The target is a bacterial CoA-binding domain-containing protein.

Target sequence: MAQNPSNEVRRQLLEDAKTIAVVGLSNKPDRTSYMVSQAMQNVGYKIIPVNPVIAGETVLGEKVVASLSEIDQPVDIVDVFRRSEDMMPVAEDALKMQHKPKVFWMQQGIANEDAAKLVADQGIEVVQDMCIKVDHALLRVGK

Starting antibody Fv, with heavy and light chains each numbered sequentially: VH: QVQLVQSGAEVKKPGSSVKVSCKASGGTDLGDLFHWVRQAPGQGLEWIGRINEISGATNYNQKFKGRATITADKSTSTAYMELSSLRSEDTAVYYCARIDEYGGYALDYWGQGTLVTVSS VL: QIQLTQSPSSLSASVGDRVTITCSASSSNSYFYWYQQKPGKAPKAWIYYASSLQSGVPSRFSGSGSGTDYTLTISSLQPEDFATYYCQQLKSALFTFGGGTKVEIK

Predicted complex (target, then binder):
């Protein structure tokens, strides 16, 4: 498994980021994807929910889009709450985005070396098996 | 295990309405949505629409918009599909279906189906 | 409005035959699935993301395709594979099924 970027690199990526596209964001408030994304929103990130089955609805006050490739604004971080075995379609969709993201972030318990290699070959930083909310707090981002 | 239990078979006259129910039980791994799909005898599958039981938001196949009404009762995890102005071509098995929350967005769970027969 | 054209509508084949079913979508950039349905039963999700087999699906099944053109293949047909197969597309919260392909024993 490829190693994640260093603490200093991850801290800088989080400090520079403004917009996070969240793949697999649930509308159920008790789900990890919702709670983590809400926490990131509360610390100042713009959240773009990506979920094809609830596209057109509103989650966390933001309109849900069906796919990453439909986003027409810059996204700094693609934040993924999908099973590891479903990651290749997500990675491929990220590569179709109008604006290349800086980071492809797979949440805690999620890792896929083929998807990581695919996006890394295009100059995208990869974080695997890490909760973005916990990492933001532990790295003292913005402090 | 997840179970989707639908109401029993119905016989209706043309011009009337039918309301089919679907109660979900047996797990917390279900996505937000109840879907309705029908299948006329000897025919293919036809998606009618869906409701998000959390938000109440609906989407319909345009063919059924204006005739189908999908509702849900979150407290009982039950969805309903009402089809009005019934015609003989509405004779079909009506299924409810749901996705696995963590799955690949396919319809993973299906009810047993409810036969609705429209005849004069 | 997405349309799925599934072909053929039916076929007859013998045990051991290679079977190919096609599905063409009117629009691309979506999630694509295959379902198996046996008479008197609800459909079962069979292939996810065009090519990923559901747990318990025999390896003689495969799916391929991208964009608008998709294929389900059974490399060596077995008695339990006689069923109707449906393609299905998910795009922007809308579910669309193909017309189905009935696979019958010759």
């Amino acid at each position: 498994m490829a190693q994640n970027p260093s603490n200093e690199v991850r801290r800088q990526l989080l400090e520079d980021a403004k917009t996070i596209a969240v793949v697999g964001l649930s509308n159920k408030p008790d789900r990890t994807s919702y709670m983590v994304s809400q926490a990131m929103q509360n610390v100042g990130y713009k959240i773009i929910p990506v979920n094809p089955v609830i596209a057109g609805e509103t989650v966390l006050g933001e309109k849900v889009v069906a796919s990453l490739s439909e986003i027409d604004q810059p996204v700094d971080i693609v934040d993924v709450f999908r099973r590891s075995e479903d990651m290749m379609p997500v990675a491929e969709d990220a590569l179709k985005m109008q604006h290349k993201p800086k980071v492809f972030w797979m949440q805690q318990g999620i890792a896929n070396e083929d998807a990581a290699k695919l996006v890394a070959d295009q100059g995208i930083e990869v974080v695997q098996d890490m909760c973005i909310k916990v990492d933001h707090a532990l790295l003292r981002v913005g402090k | 295990q997840v179970q989707l239990v639908q109401s029993g078979a119905e016989v209706k006259k043309p011009g009337s309405s039918v309301k089919v129910s679907c109660k979900a039980s047996g797990g917390t791994d279900l996505g937000d949505l109840f879907h309705w799909v029908r299948q006329a005898p000897g025919q293919g599958l036809e998606w009618i629409g869906r409701i998000n039981e959390i938000s109440g938001a609906t989407n319909y196949n345009q063919k059924f918009k204006g005739r189908a009404t999908i509702t849900a009762d979150k407290s009982t995890s039950t969805a309903y599909m009402e089809l009005s102005s019934l015609r003989s071509e509405d004779t079909a098995v009506y299924y409810c279906a749901r996705i696995d929350e963590y799955g690949g967005y396919a319809l993973d769970y299906w009810g047993q189906g409810t036969l609705v027969t429209v005849s004069s | 409005q997405i349309q799925l054209t599934q072909s053929p509508s039916s076929l007859s084949a013998s045990v051991g035959d290679r079977v190919t079913i096609t599905c063409s979508a009117s629009s691309s950039n979506s999630y694509f699935y295959w379902y198996q349905q046996k008479p008197g039963k609800a459909p079962k999700a069979w292939i996810y993301y065009a090519s990923s087999l559901q747990s318990g699906v025999p390896s003689r099944f495969s799916g391929s395709g991208s964009g608008t053109d998709y294929t389900l293949t059974i490399s060596s047909l077995q008695p339990e594979d006689f069923a109707t197969y449906y393609c299905q597309q998910l795009k922007s919260a809308l579910f669309t099924f193909g017309g189905g392909t009935k696979v019958e024993i010759k």

All structures and outcomes here are computed rather than measured, with each effect judged by comparing the predicted interfaces of two designs.

Q: What does heavy R50F, in CDR-H2, do to the starting design?

A: It is predicted to destabilize the complex severely. Heavy R50 forms a salt bridge with target E57, and with phenylalanine there the antibody cannot be placed reliably on the target. Losing the positive partner of E57 is a plausible cause, though there are no trustworthy new contacts to inspect.

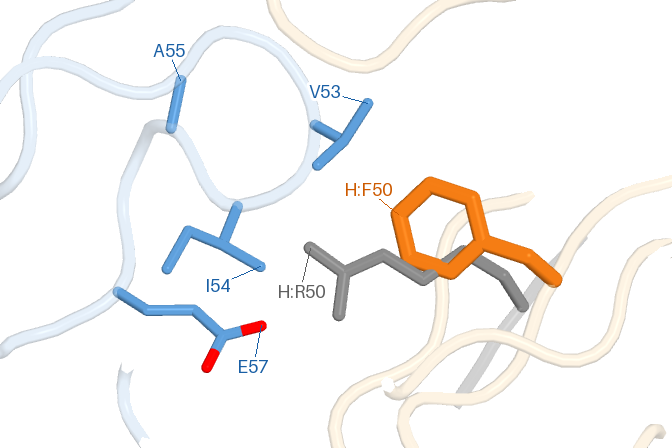
Heavy R50F near target V53, I54, A55 and E57, with the old side chain gray, the new one orange and target residues blue. Here and below, any dashes link polar atoms that lie close in one sampled model; some don't hold up in repeat predictions, and the text doesn't count them.

Q: How does heavy I54L, in the same loop, fare?

A: The replacement is expected to help. Isoleucine rests against target K28, whereas leucine only grazes target N27 and K28, so the contacts do not explain the gain. This design becomes the parent sequence, the best so far and the basis for further replacements.

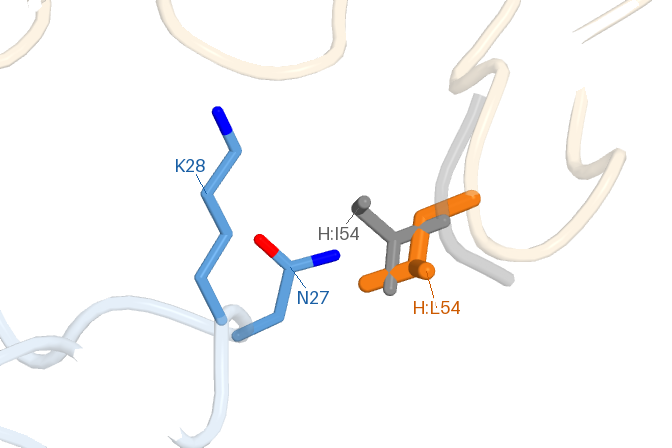
Heavy I54L beside target N27 and K28.

Q: What follows from light S92W in CDR-L3?

A: The modelled interaction gets weaker. Serine brushes target P52, A55, A66 and E70, while tryptophan presses against target A55, V65, A66 and E70. Elsewhere, heavy D32 loses a hydrogen bond to target N27. The bulky ring may gain local packing by shifting the rest of the interface. The parent sequence stands.

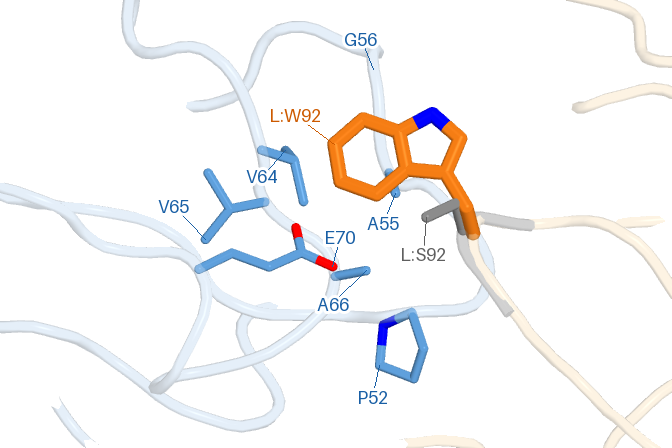
Light S92W with target residues including P52, A55, V65, A66 and E70.

Q: What is the effect of heavy T28Q + light S30K, in CDR-H1 and CDR-L1?

A: The pair is predicted to be highly beneficial, and both replacements enter the parent sequence. Heavy T28 has a backbone hydrogen bond with target R31, but glutamine finds no lasting contact. Light S30 scarcely reaches target D93, while the longer lysine forms a salt bridge with it and lies against target P89, despite the like charge of target K96 nearby. The new contacts are on the light chain, but this trial cannot divide the credit.

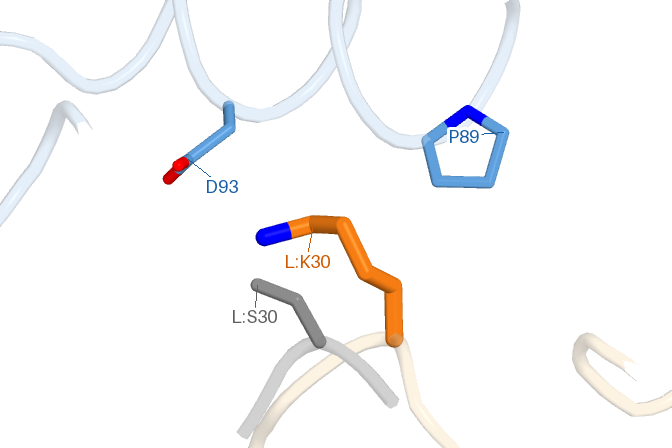
Light S30K beside target P89 and D93.

Q: How does light Y31F + light Y48F compare with the parent sequence?

A: It is computed to be unfavorable and is not kept. Either ring at light 31, in CDR-L1, sits against target P52, and neither at framework position 48 holds a steady contact. Heavy L30 and E101 even gain contacts with target K28 and R31, respectively, leaving the cost of removing the hydroxyl groups unexplained.

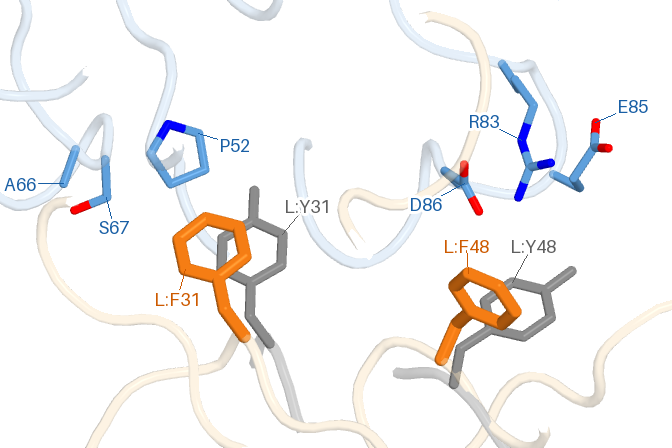
Light Y31F + light Y48F with target residues including P52, R83 and D86.

Q: What happens with heavy Y102G + light S92G, in CDR-H3 and CDR-L3?

A: These replacements are expected to hurt and are dropped. Heavy Y102 hydrogen-bonds to target S26 and packs against S26 and R31, whereas glycine just skims target R83. Light G92 loses serine's faint contacts, and neighboring light A93 loses its backbone hydrogen bond with target P52. Light Y48 gains hydrogen bonds to target R83 and D86, apparently too little compensation. Lost contacts or looser loops at either site could be responsible.

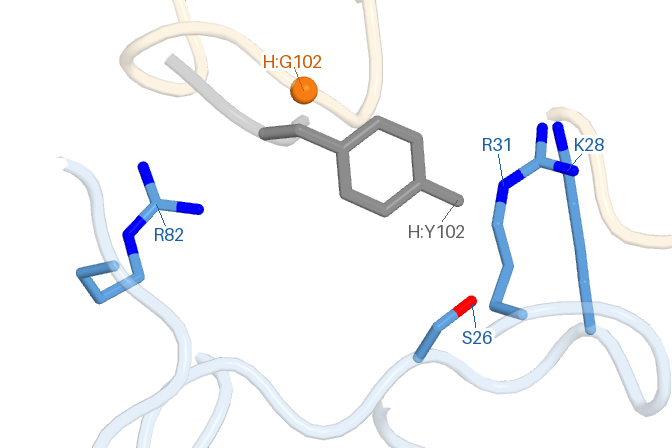
Heavy Y102G with target S26, K28, R31 and R82.

Q: What does heavy L33V do in CDR-H1?

A: The modelled interaction gets much weaker, so leucine stays. Leucine covers target V53 and I54, but the shorter valine reaches only V53. Light L90 also loses its packing against target V53, light Y49 loses its hydrogen bond to target R82, and heavy R98 approaches the similarly charged target K28. Leucine's reach seems to help seat both chains around this hydrophobic patch.

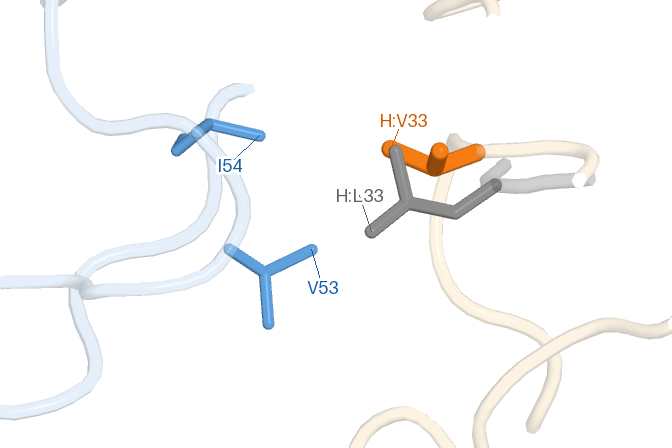
Heavy L33V beside target V53 and I54.

Q: How does the adjacent replacement, heavy D32S, turn out?

A: It is predicted to be neutral, and the parent sequence is unchanged. Aspartate packs against target K28 and forms a salt bridge with it. Serine hydrogen-bonds to target N27, while light Y48 gains a hydrogen bond to target R83. Either the salt bridge contributes little or the other contacts offset its loss.

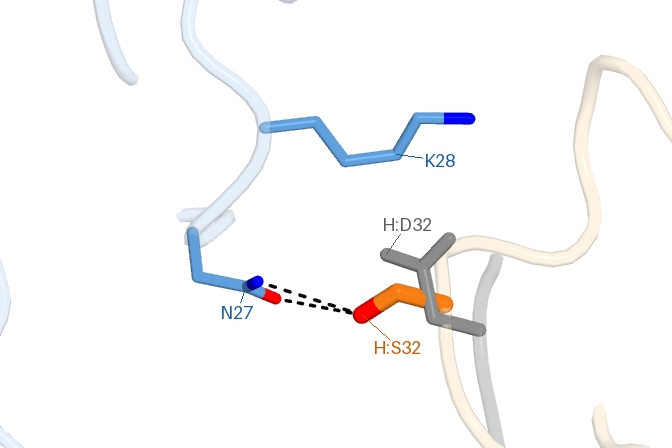
Heavy D32S beside target N27 and K28.

Q: What comes of light K30I in CDR-L1?

A: The modelled interaction stays about the same, and lysine is retained. Isoleucine keeps the packing against target P89, giving up both the salt bridge with target D93 and the possible repulsion from target K96. Those charge effects may cancel, or packing may matter more than charge here.

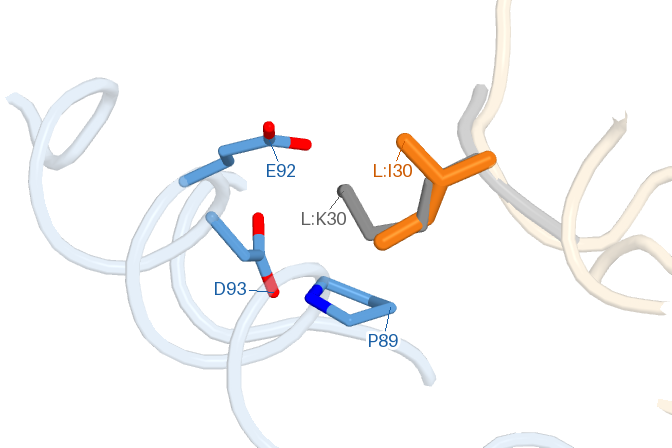
Light K30I with target P89, E92 and D93.

Q: How does heavy Y105H + light S92Y, in CDR-H3 and CDR-L3, affect the complex?

A: The combination is predicted to be strongly deleterious and is discarded. Heavy Y105 lies against target P52, V53 and R82 and hydrogen-bonds to R82, while light S92 makes only glancing contacts. The variant has no dependable bound arrangement. Histidine may fill tyrosine's space poorly, and a large ring at light 92 was already unfavorable in the model, but neither replacement is isolated.

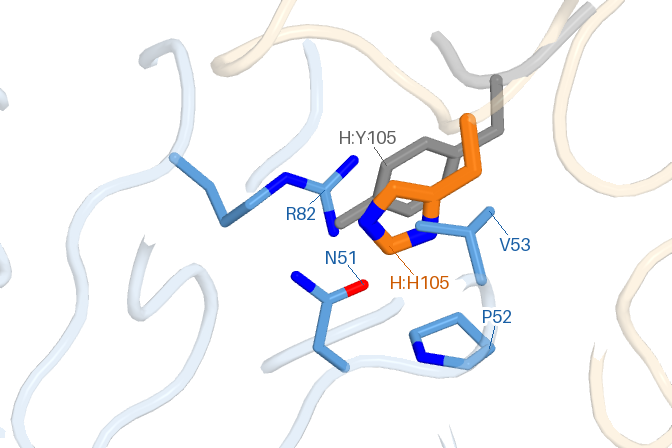
Heavy Y105H among target N51, P52, V53 and R82.

Q: What about heavy I99T + light A93V, in those same loops?

A: Together they are expected to hurt greatly, and neither is kept. Heavy I99 packs against target V53, while the smaller, polar threonine has no stable contact. Light A93 shares a backbone hydrogen bond with target P52, whereas valine leans on target A55 instead. Light L90 also loses its packing against target V53. A disturbed fit around this target loop is the likely cause, and either replacement could contribute.

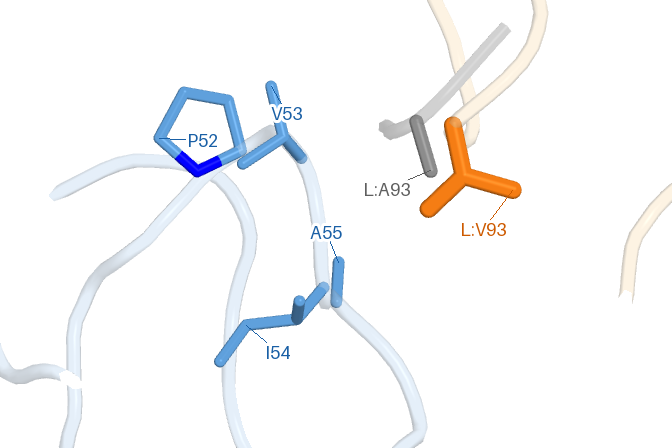
Light A93V with target P52, V53, I54 and A55.

Q: What does heavy Y102E do in CDR-H3?

A: It is predicted to stabilize the complex and joins the parent sequence. Tyrosine hydrogen-bonds to target S26 and packs against S26 and R31. Glutamate gives up the S26 contacts but keeps the R31 packing and adds a salt bridge to it. An acidic side chain probably suits this region, where the target presents several basic residues.

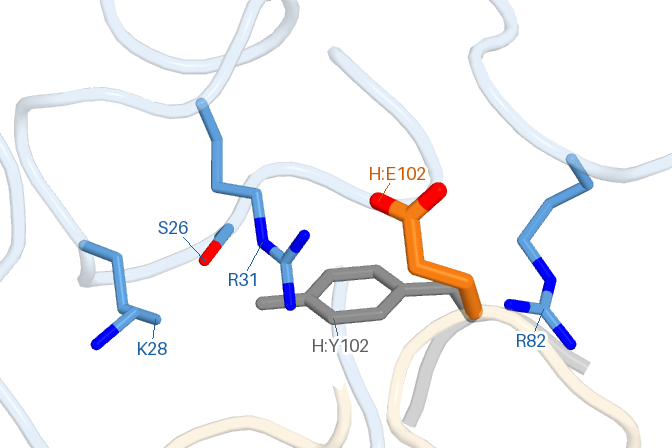
Heavy Y102E with target S26, K28, R31 and R82.

Q: How does light L90I, in CDR-L3, fare?

A: It is computed to make little difference, so leucine remains. Leucine contacts target P52 and V53, while isoleucine keeps only V53. Light A93 and F95 now also pack against target V53, which may make up for the loss.

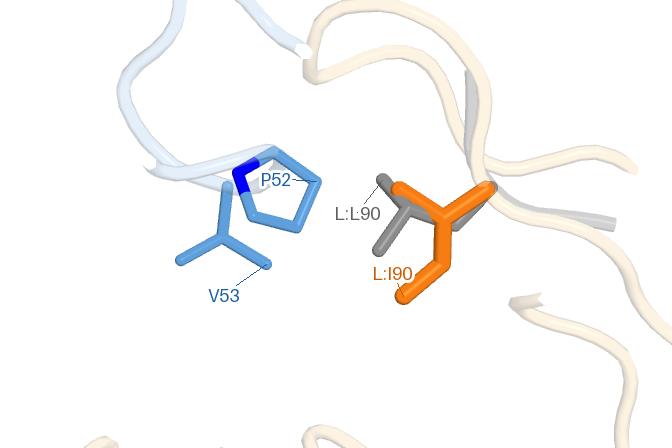
Light L90I beside target P52 and V53.

Q: What is the result of heavy I99W in CDR-H3?

A: It is computed to be very unfavorable and is not adopted. Both side chains pack against target V53, and heavy Q28, L30 and E102 gain backbone hydrogen bonds to target R31, K28 and R83, respectively. These contacts do not account for the decline, though tryptophan may simply be too large for the site.

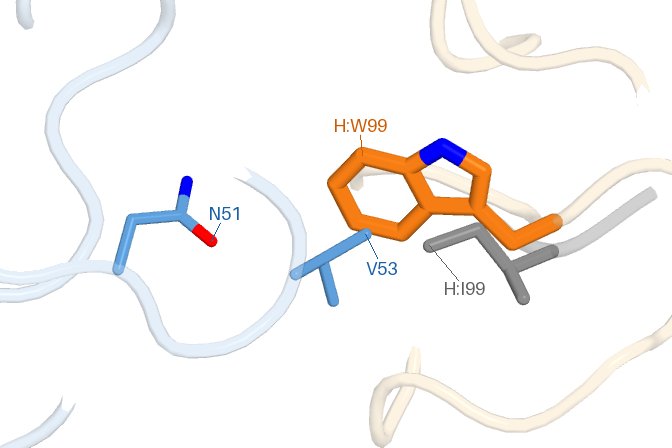
Heavy I99W beside target N51 and V53.

Q: What happens with heavy G31D in CDR-H1?

A: The replacement is predicted to destabilize the complex, so glycine stays. Glycine lightly touches target K28 and R31, and aspartate makes similarly faint contact with target K28 and V53. Heavy L30 gains a backbone hydrogen bond to target K28, but target R31 loses its backbone hydrogen bond with heavy D29 and its salt bridge with heavy E102. Glycine may permit a loop shape that keeps R31 engaged.

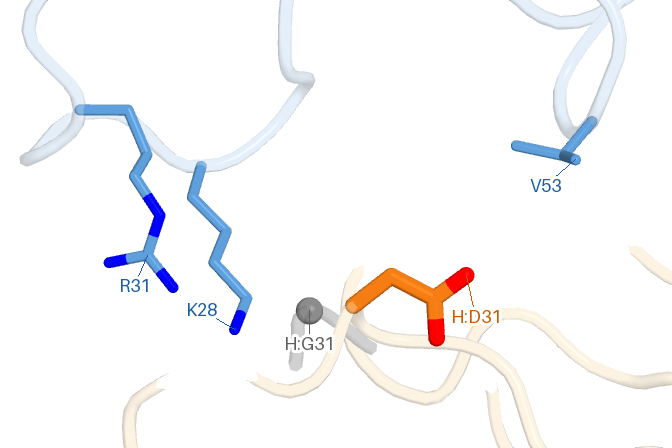
Heavy G31D with target K28, R31 and V53.

Q: What does light K30I do now that the parent sequence carries heavy E102?

A: It is again predicted to be neutral and is not carried forward. Here lysine packs against target P89 and forms a salt bridge with target E92, whereas isoleucine rests on target D93. The repeated result suggests that a positive charge is optional at this position.

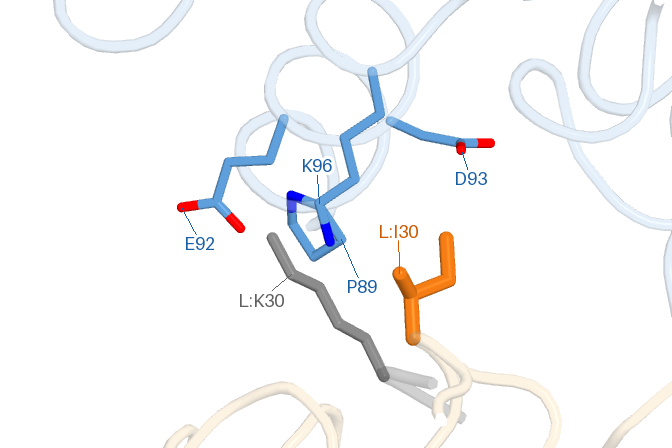
Light K30I with target P89, E92, D93 and K96.

The best design overall carries heavy T28Q + heavy I54L + heavy Y102E + light S30K. Its modelled interaction is much stronger than that of the starting design, and its interface is predicted with confidence.

Final sequence: VH: QVQLVQSGAEVKKPGSSVKVSCKASGGQDLGDLFHWVRQAPGQGLEWIGRINELSGATNYNQKFKGRATITADKSTSTAYMELSSLRSEDTAVYYCARIDEEGGYALDYWGQGTLVTVSS VL: QIQLTQSPSSLSASVGDRVTITCSASSSNKYFYWYQQKPGKAPKAWIYYASSLQSGVPSRFSGSGSGTDYTLTISSLQPEDFATYYCQQLKSALFTFGGGTKVEIK

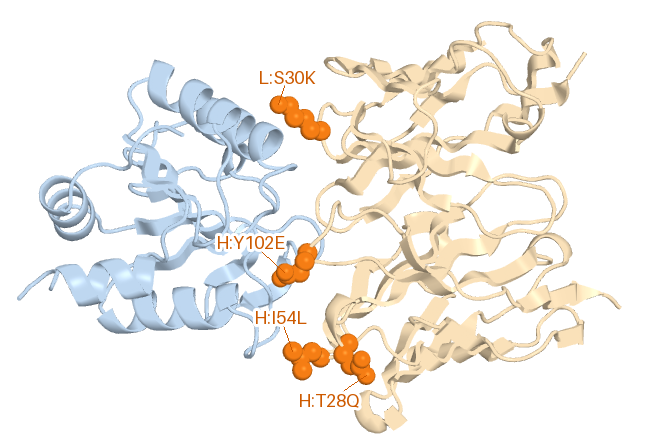
The whole final complex, with the target pale blue, the binder pale orange and side chains that differ from the start as orange spheres.

The predictions favor a closely fitted hydrophobic surface around target P52, V53 and I54. That means leucine at heavy 33, isoleucine at heavy 99 and leucine or isoleucine at light 90. Tyrosines at heavy 105 and light 31 and alanine at light 93 complete this surface, although each was changed only alongside another replacement.

Around that patch, they favor complementary charges: arginine at heavy 50 for target E57, supported by hydrogen bonds from heavy N52 and S55, and glutamates at heavy 101 and 102 for target R31. Heavy Y105 and light Y49 hydrogen-bond to target R82. Leucine is preferred to isoleucine at heavy 54, where it packs against target N27 in the final model. Light 30 accepts lysine or isoleucine, and heavy 32 accepts aspartate or serine, so some salt bridges appear dispensable.

The predictions argue against shortening heavy L33, placing phenylalanine at heavy 50, putting tryptophan at heavy 99 or light 92, and exchanging heavy G31 for aspartate. Against this target, side chains of fitting size and charge appear to count for more than additional contacts.